Student: How does a binder grip a site that mixes an exposed strand, aromatic rings and acidic helix side chains? The target is bacterial coenzyme PQQ synthesis protein D (PqqD): MGKLERLAINDEGFIFDPETGNSYTVNKTGLFIIKLLKDGKNEEEIVKALTEEFEIGEDEAKRDLVDFLEQLRLYGLVEAQNV

The starting nanobody is: EVQLVESGGGLVQPGGSLRLSCAASGFTVSSYNMGWFRQAPGQEREFVALINADDGSTDYSDSAKGRFTISRDNAKNTVYLQMNSLKPEDTGVYFCAAAHPFIYSPTGIGWNYWGQGTQVTVSS

The two are predicted to dock like this:
Amino acid sequence: MGKLERLAINDEGFIFDPETGNSYTVNKTGLFIIKLLKDGKNEEEIVKALTEEFEIGEDEAKRDLVDFLEQLRLYGLVEAQNV
Amino acid sequence: EVQLVESGGGLVQPGGSLRLSCAASGFTVSSYNMGWFRQAPGQEREFVALINADDGSTDYSDSAKGRFTISRDNAKNTVYLQMNSLKPEDTGVYFCAAAHPFIYSPTGIGWNYWGQGTQVTVSS
């Protein structure tokens, strides 16, 4: 999670990683999740916040979080999992 | 639980046609970026075609343009790859892939899910 702290993020969903020079755009759900991750929220807290903010079920929120974290890992924006 | 199941592969003569299907479960195909990749023996997996979430715009590799068409049927939750004018170099295992459009990166799509693949062999 230390990699997220270096990112320059605005409220429009633009992300800049100064270590790689890459720029990214996230949708509203992605931006919401990133902000909660930077606030130190755990997965259970983020799932609950997603269900409340986007009026989705817990299973959908959990899938969205897992899938988004996987994409962040693939881009090197979070630490790789030991698999 | 998300699953992607490819079908429609087989043995076909040069110049022939095949239609591959990718039946999806656990999500709605119009809500995800959907793609086809292929891998020949001894080579890296390569991009063939994609259809973007929502608007359904498409993109193709140079080798696929003009011969292959990606499409989707939202009622059947299935993505297709129509392959015409097949050549021996099209031989390989064809994979369906899906990615939720959370994040856009100029370095490529971060594909979340992959099918098991279906074999296409173009040979006389």

Tutor: It has to cover oily surface while giving partners to the polar groups it buries. All structures and binding effects here are computed, so treat them as plausible estimates rather than measurements. Numbering is sequential along each chain, not an antibody scheme.

Student: Say we put Y104N into the binder's CDR3. Gain, loss, or no real change?

Tutor: A large predicted loss. Y104 pairs backbone to backbone with target T25, and with asparagine no reliable binding arrangement emerges. Asparagine could make that same bond, so the contact alone doesn't explain the result.

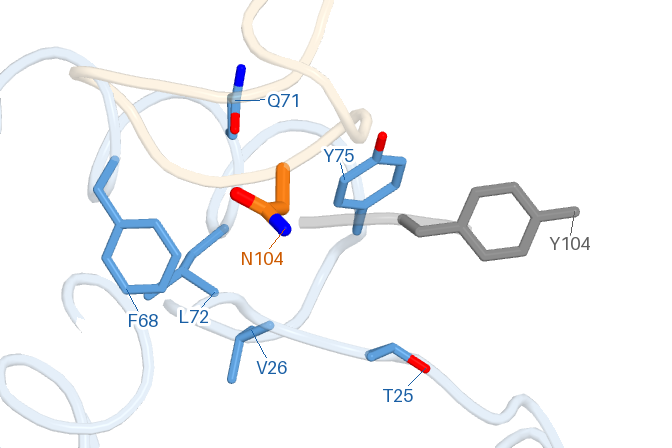
Y104N overlaid on the earlier pose near target T25, V26 and F68, with the old side chain gray, the new one orange and target residues blue. Here and below, any dashes link polar atoms that lie close in one sampled model; only those that persist from model to model count as bonds in the text.

Student: I'm thinking about Y32F in CDR1 with T107R, I109F and Y113T in CDR3. Worth it?

Tutor: Probably not; binding is predicted to fall sharply. Y32 has no stable contact, T107 and I109 only graze the target, and Y113 hydrogen-bonds to and rests against target D67. The variant has no dependable pose. Losing Y113 may matter, but the four mutations can't be separated.

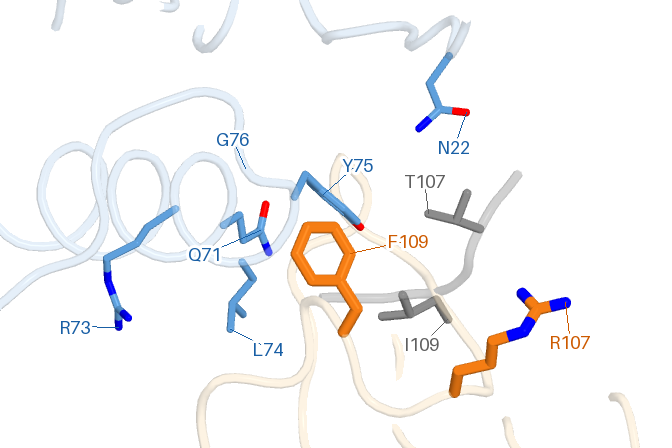
I109F and T107R overlaid on the earlier pose near target N22, L74 and Y75.

Student: True or false: compared with the running best, I103Q changes binding very little.

Tutor: False; predicted binding deteriorates greatly. I103, in CDR3, nestles among target Y24, V26, Q71 and Y75, and glutamine leaves the docking uncertain. A polar amide probably suits this largely hydrophobic patch poorly.

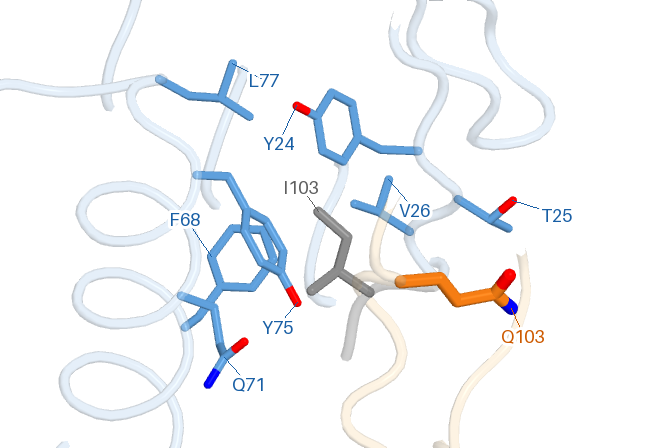
I103Q among target Y24, V26, Q71 and Y75.

Student: Quick question: does T107R alone make the binder bind better?

Tutor: No, it is predicted to bind far worse. T107 only brushes target N22 and Y75, yet arginine leaves no convincing complex. Those light contacts don't explain why.

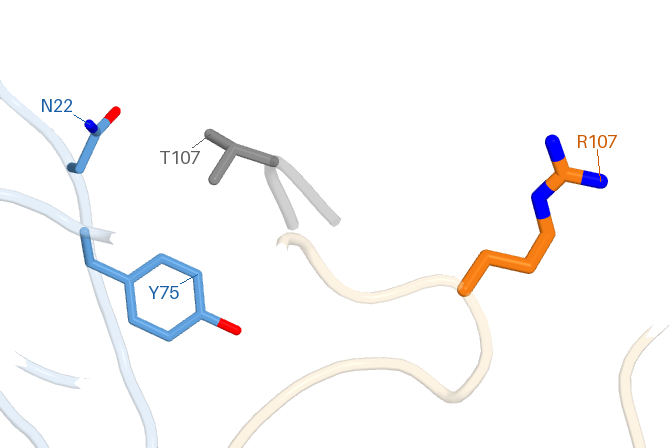
T107R overlaid on the earlier pose near target N22 and Y75.

Student: Suppose we introduce G110R in CDR3. Gain, loss, or no real change?

Tutor: A large predicted gain, making this the running best. The G110 backbone hydrogen-bonds to target Q71 and Y75. R110 keeps the Y75 bond and lies against L74 and Y75, so its long hydrocarbon stem probably covers surface that glycine cannot. Binder F102 also gains contact with target Q71, while I103 trades target V26 for L72.

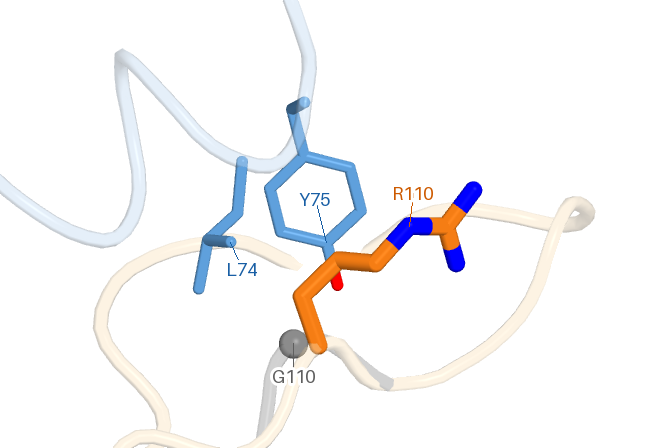
G110R beside target L74 and Y75.

Student: Would Y113W be worth adding?

Tutor: Probably not; expected binding drops steeply. Y113 now hydrogen-bonds to target R63 and D67 and leans on D67. With tryptophan the binder has no settled position, perhaps because the ring is larger and lacks the hydroxyl.

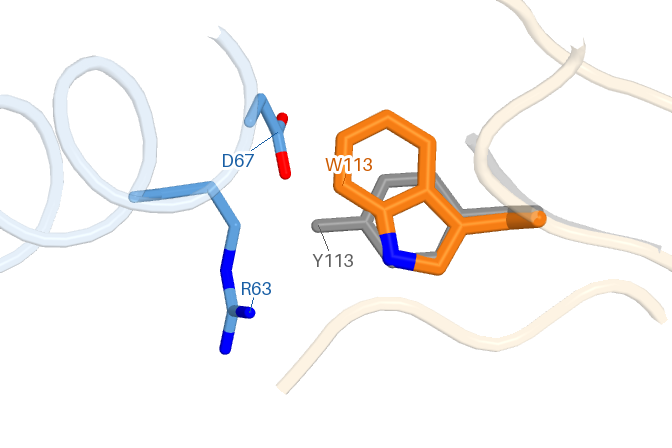
Y113W overlaid on the earlier pose near target R63 and D67.

Student: True or false: H100N, F102N, T107R and R110P together, all in CDR3, change binding very little.

Tutor: False; predicted binding improves, and all four carry forward. N100 keeps histidine's backbone bond to target Q71, adding hydrogen bonds to D64 and contact with D67 and F68. N102 retains the backbone pairing with target N27, gives up packing against D64, D67 and Q71, and hydrogen-bonds to N27 and D64. R107 bonds to target N22 and Y24, while P110 sits against Q71, L74 and Y75, its backbone bonding to Q71.

No single mutation can take the credit. Since T107R alone hurts the starting design, its effect may depend on the surrounding loop.

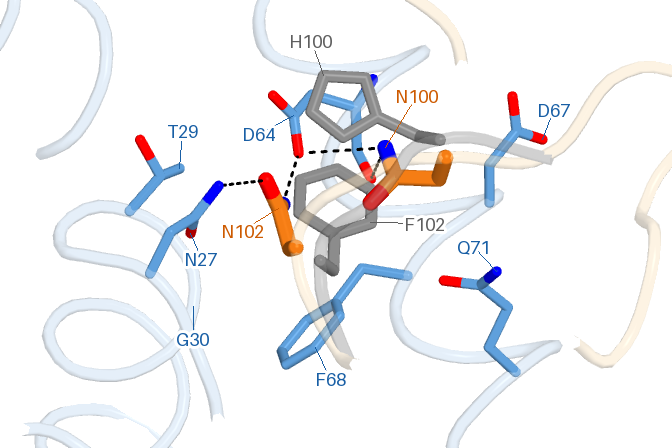
F102N and H100N near target N27, D64, D67 and F68.

Student: Does combining Y32H, N100E, S105K and R107F improve binding?

Tutor: No, modelled binding is much worse, with no trustworthy pose. In the running best, Y32 hydrogen-bonds to target D67, N100 to D64, and R107 to N22 and Y24, while S105 fits against Y24 and Y75. Glutamate near two aspartates might be repelled, though any of the four could contribute.

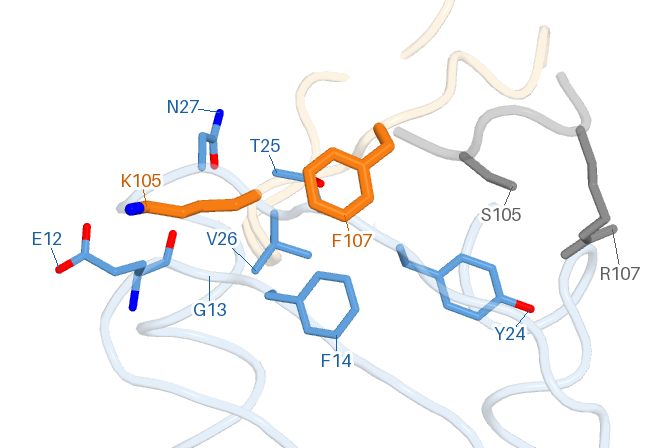
R107F and S105K overlaid on the earlier pose near target F14, Y24 and T25.

Student: Say we make R107N. Gain, loss, or no real change?

Tutor: No real change is predicted, so R107 stays. Asparagine keeps a hydrogen bond to target N22 but loses the packing there and the bond to Y24. Arginine's charge and length therefore seem dispensable here.

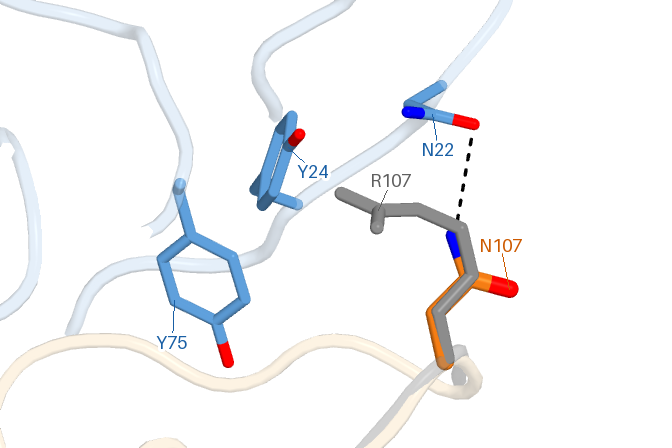
R107N near target N22, Y24 and Y75.

Student: I'm considering N102L. Worth it?

Tutor: Probably, yes. A gain is predicted, and this becomes the running best. Leucine keeps the backbone pairing with target N27 and gives up asparagine's side-chain hydrogen bonds, settling against T29, D64, D67 and F68. Nonpolar packing seems to repay the lost bonds.

Nearby, binder N100 gains a hydrogen bond to target D67, P101 to N27, and N112 to Q71, although N100 loses its hold on F68 and the D64 backbone.

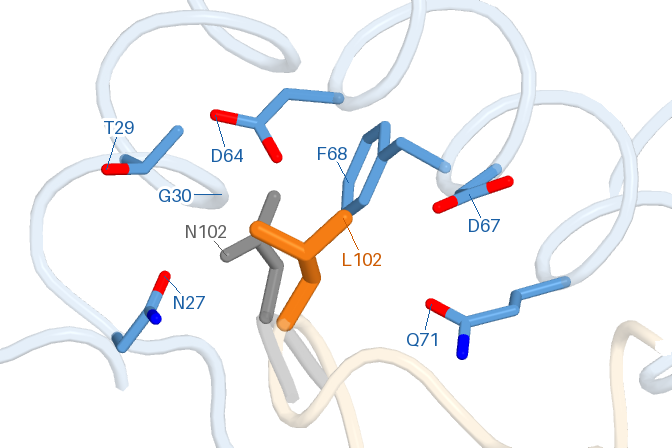
N102L among target N27, T29, D64, D67 and F68.

Student: True or false: N112R in CDR3 makes little difference.

Tutor: False; computed binding deteriorates badly. N112 touches target D67 and Q71, hydrogen-bonding to the D67 backbone and to Q71. Arginine forms a salt bridge with D67 and reaches E70, but both original bonds disappear, as does binder P110's bond to Q71. The charge pair apparently cannot replace that network.

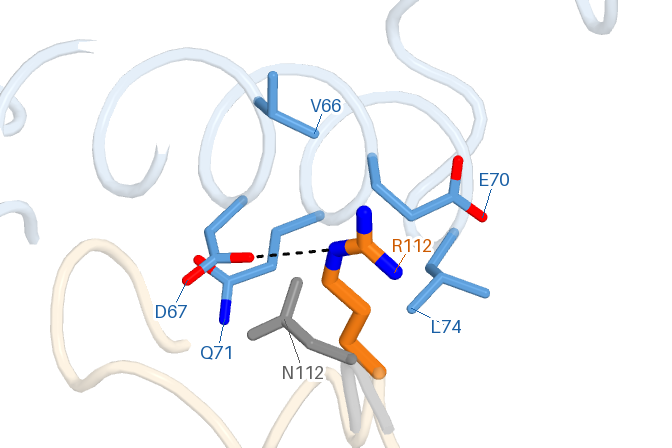
N112R near target D67, E70 and Q71.

Student: Does G108Y in CDR3 make it bind better?

Tutor: No, it is expected to bind far worse. The G108 backbone bonds to target Y75, and the variant finds no secure placement. Glycine may permit a turn that tyrosine resists.

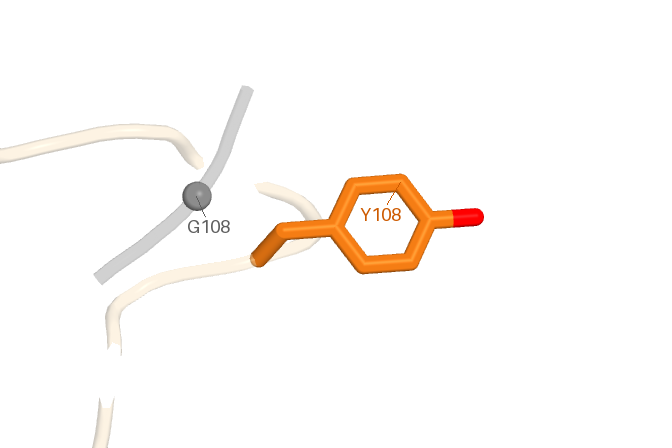
G108Y overlaid on the earlier pose, with no target residue close enough to draw.

Student: Say we combine Y32A, S105K, R107M and G108T. Gain, loss, or no real change?

Tutor: A large predicted loss, with no reliable complex. The original residues all make hydrogen bonds: Y32 to target D67, R107 to Y24, and the S105 and G108 backbones to Y75. Lost bonds or crowding could be responsible, but the cause isn't isolated.

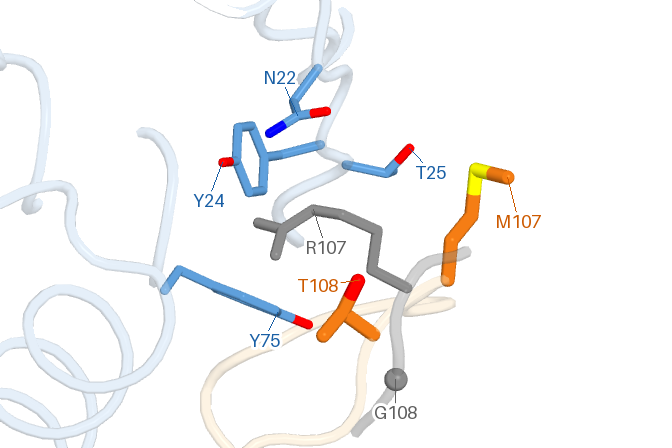
R107M and G108T overlaid on the earlier pose near target N22, Y24 and Y75.

Student: Is R107V worth trying?

Tutor: Probably not; binding is predicted to fall a long way. R107 lies against target N22 and bonds to Y24, whereas valine touches Y75 instead. Binder S105 and P110 lose their backbone bonds to the target, and N112 loses its packing against D67. Given that asparagine is tolerated, this remodelled loop may need a polar link to N22 or Y24, although the starting loop manages with threonine's faint contact.

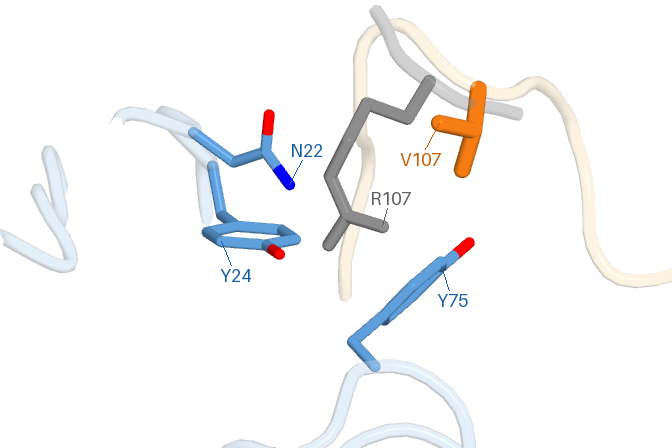
R107V near target N22, Y24 and Y75.

Student: True or false: L102D leaves binding nearly unchanged.

Tutor: False; predicted binding is far weaker, and the pose becomes uncertain. Leucine lies against target T29, D64, D67 and F68. Aspartate would bring negative charge beside two carboxylates, which may be why it fails where similarly sized, neutral asparagine is accommodated.

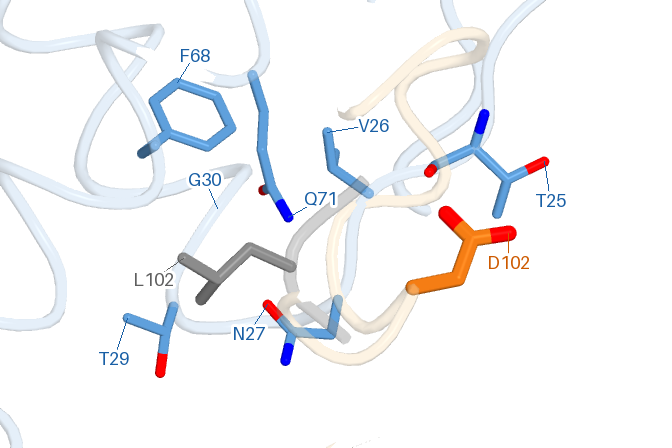
L102D overlaid on the earlier pose near target N27, T29 and F68.

Student: Do A99R, L102F, G108L and P110E, together in CDR3, improve binding?

Tutor: No, modelled binding is much worse, without a credible pose. A99 only skims target Q71, L102 contacts F68 and its neighbours, G108 bonds to Y75, and P110 rests on Q71 and Y75. Phenylalanine at 102 works in earlier designs, so the other mutations look likelier culprits, but none is tested alone.

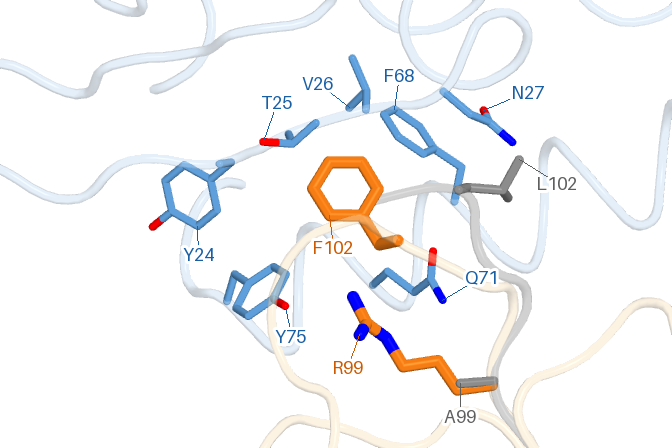
L102F and A99R overlaid on the earlier pose near target N27, F68 and Q71.

Student: Which design is best overall?

Tutor: The one carrying H100N, F102L, T107R and G110P, predicted to bind far better than the start through a confidently modelled interface: EVQLVESGGGLVQPGGSLRLSCAASGFTVSSYNMGWFRQAPGQEREFVALINADDGSTDYSDSAKGRFTISRDNAKNTVYLQMNSLKPEDTGVYFCAAANPLIYSPRGIPWNYWGQGTQVTVSS

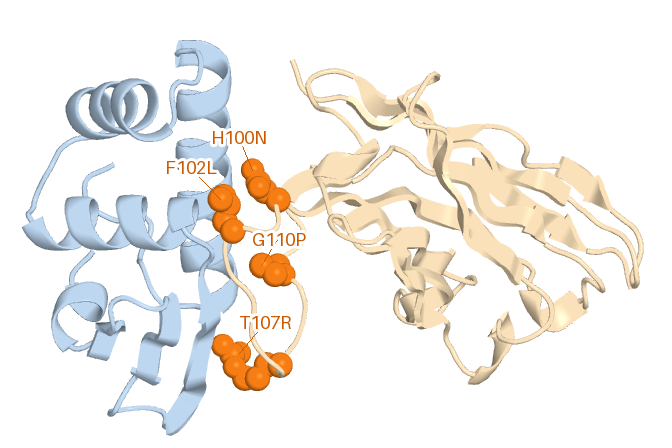
The final complex, with the target pale blue, the binder pale orange and side chains that differ from the start as orange spheres.

Student: So what does this target want from a binder?

Tutor: The predictions favor a CDR3 whose backbone pairs with target N27 and T25 through positions 102 and 104, with leucine at 102, hydrophobic isoleucine at 103 and tyrosine retained at 104. Around target Y75, they favor small S105 and G108, plus a residue at 110 that offers packing surface, such as proline or arginine.

Neutral hydrogen-bonding side chains, binder Y32, N100, N112 and Y113, serve the helix bearing D64, D67 and Q71. In the remodelled loop, 107 suits arginine or asparagine reaching toward target N22.

The predictions argue against an acid at 102, glutamine at 103, valine at 107, bulk at 108, tryptophan at 113, and trading the hydrogen bonds at 112 for a salt bridge.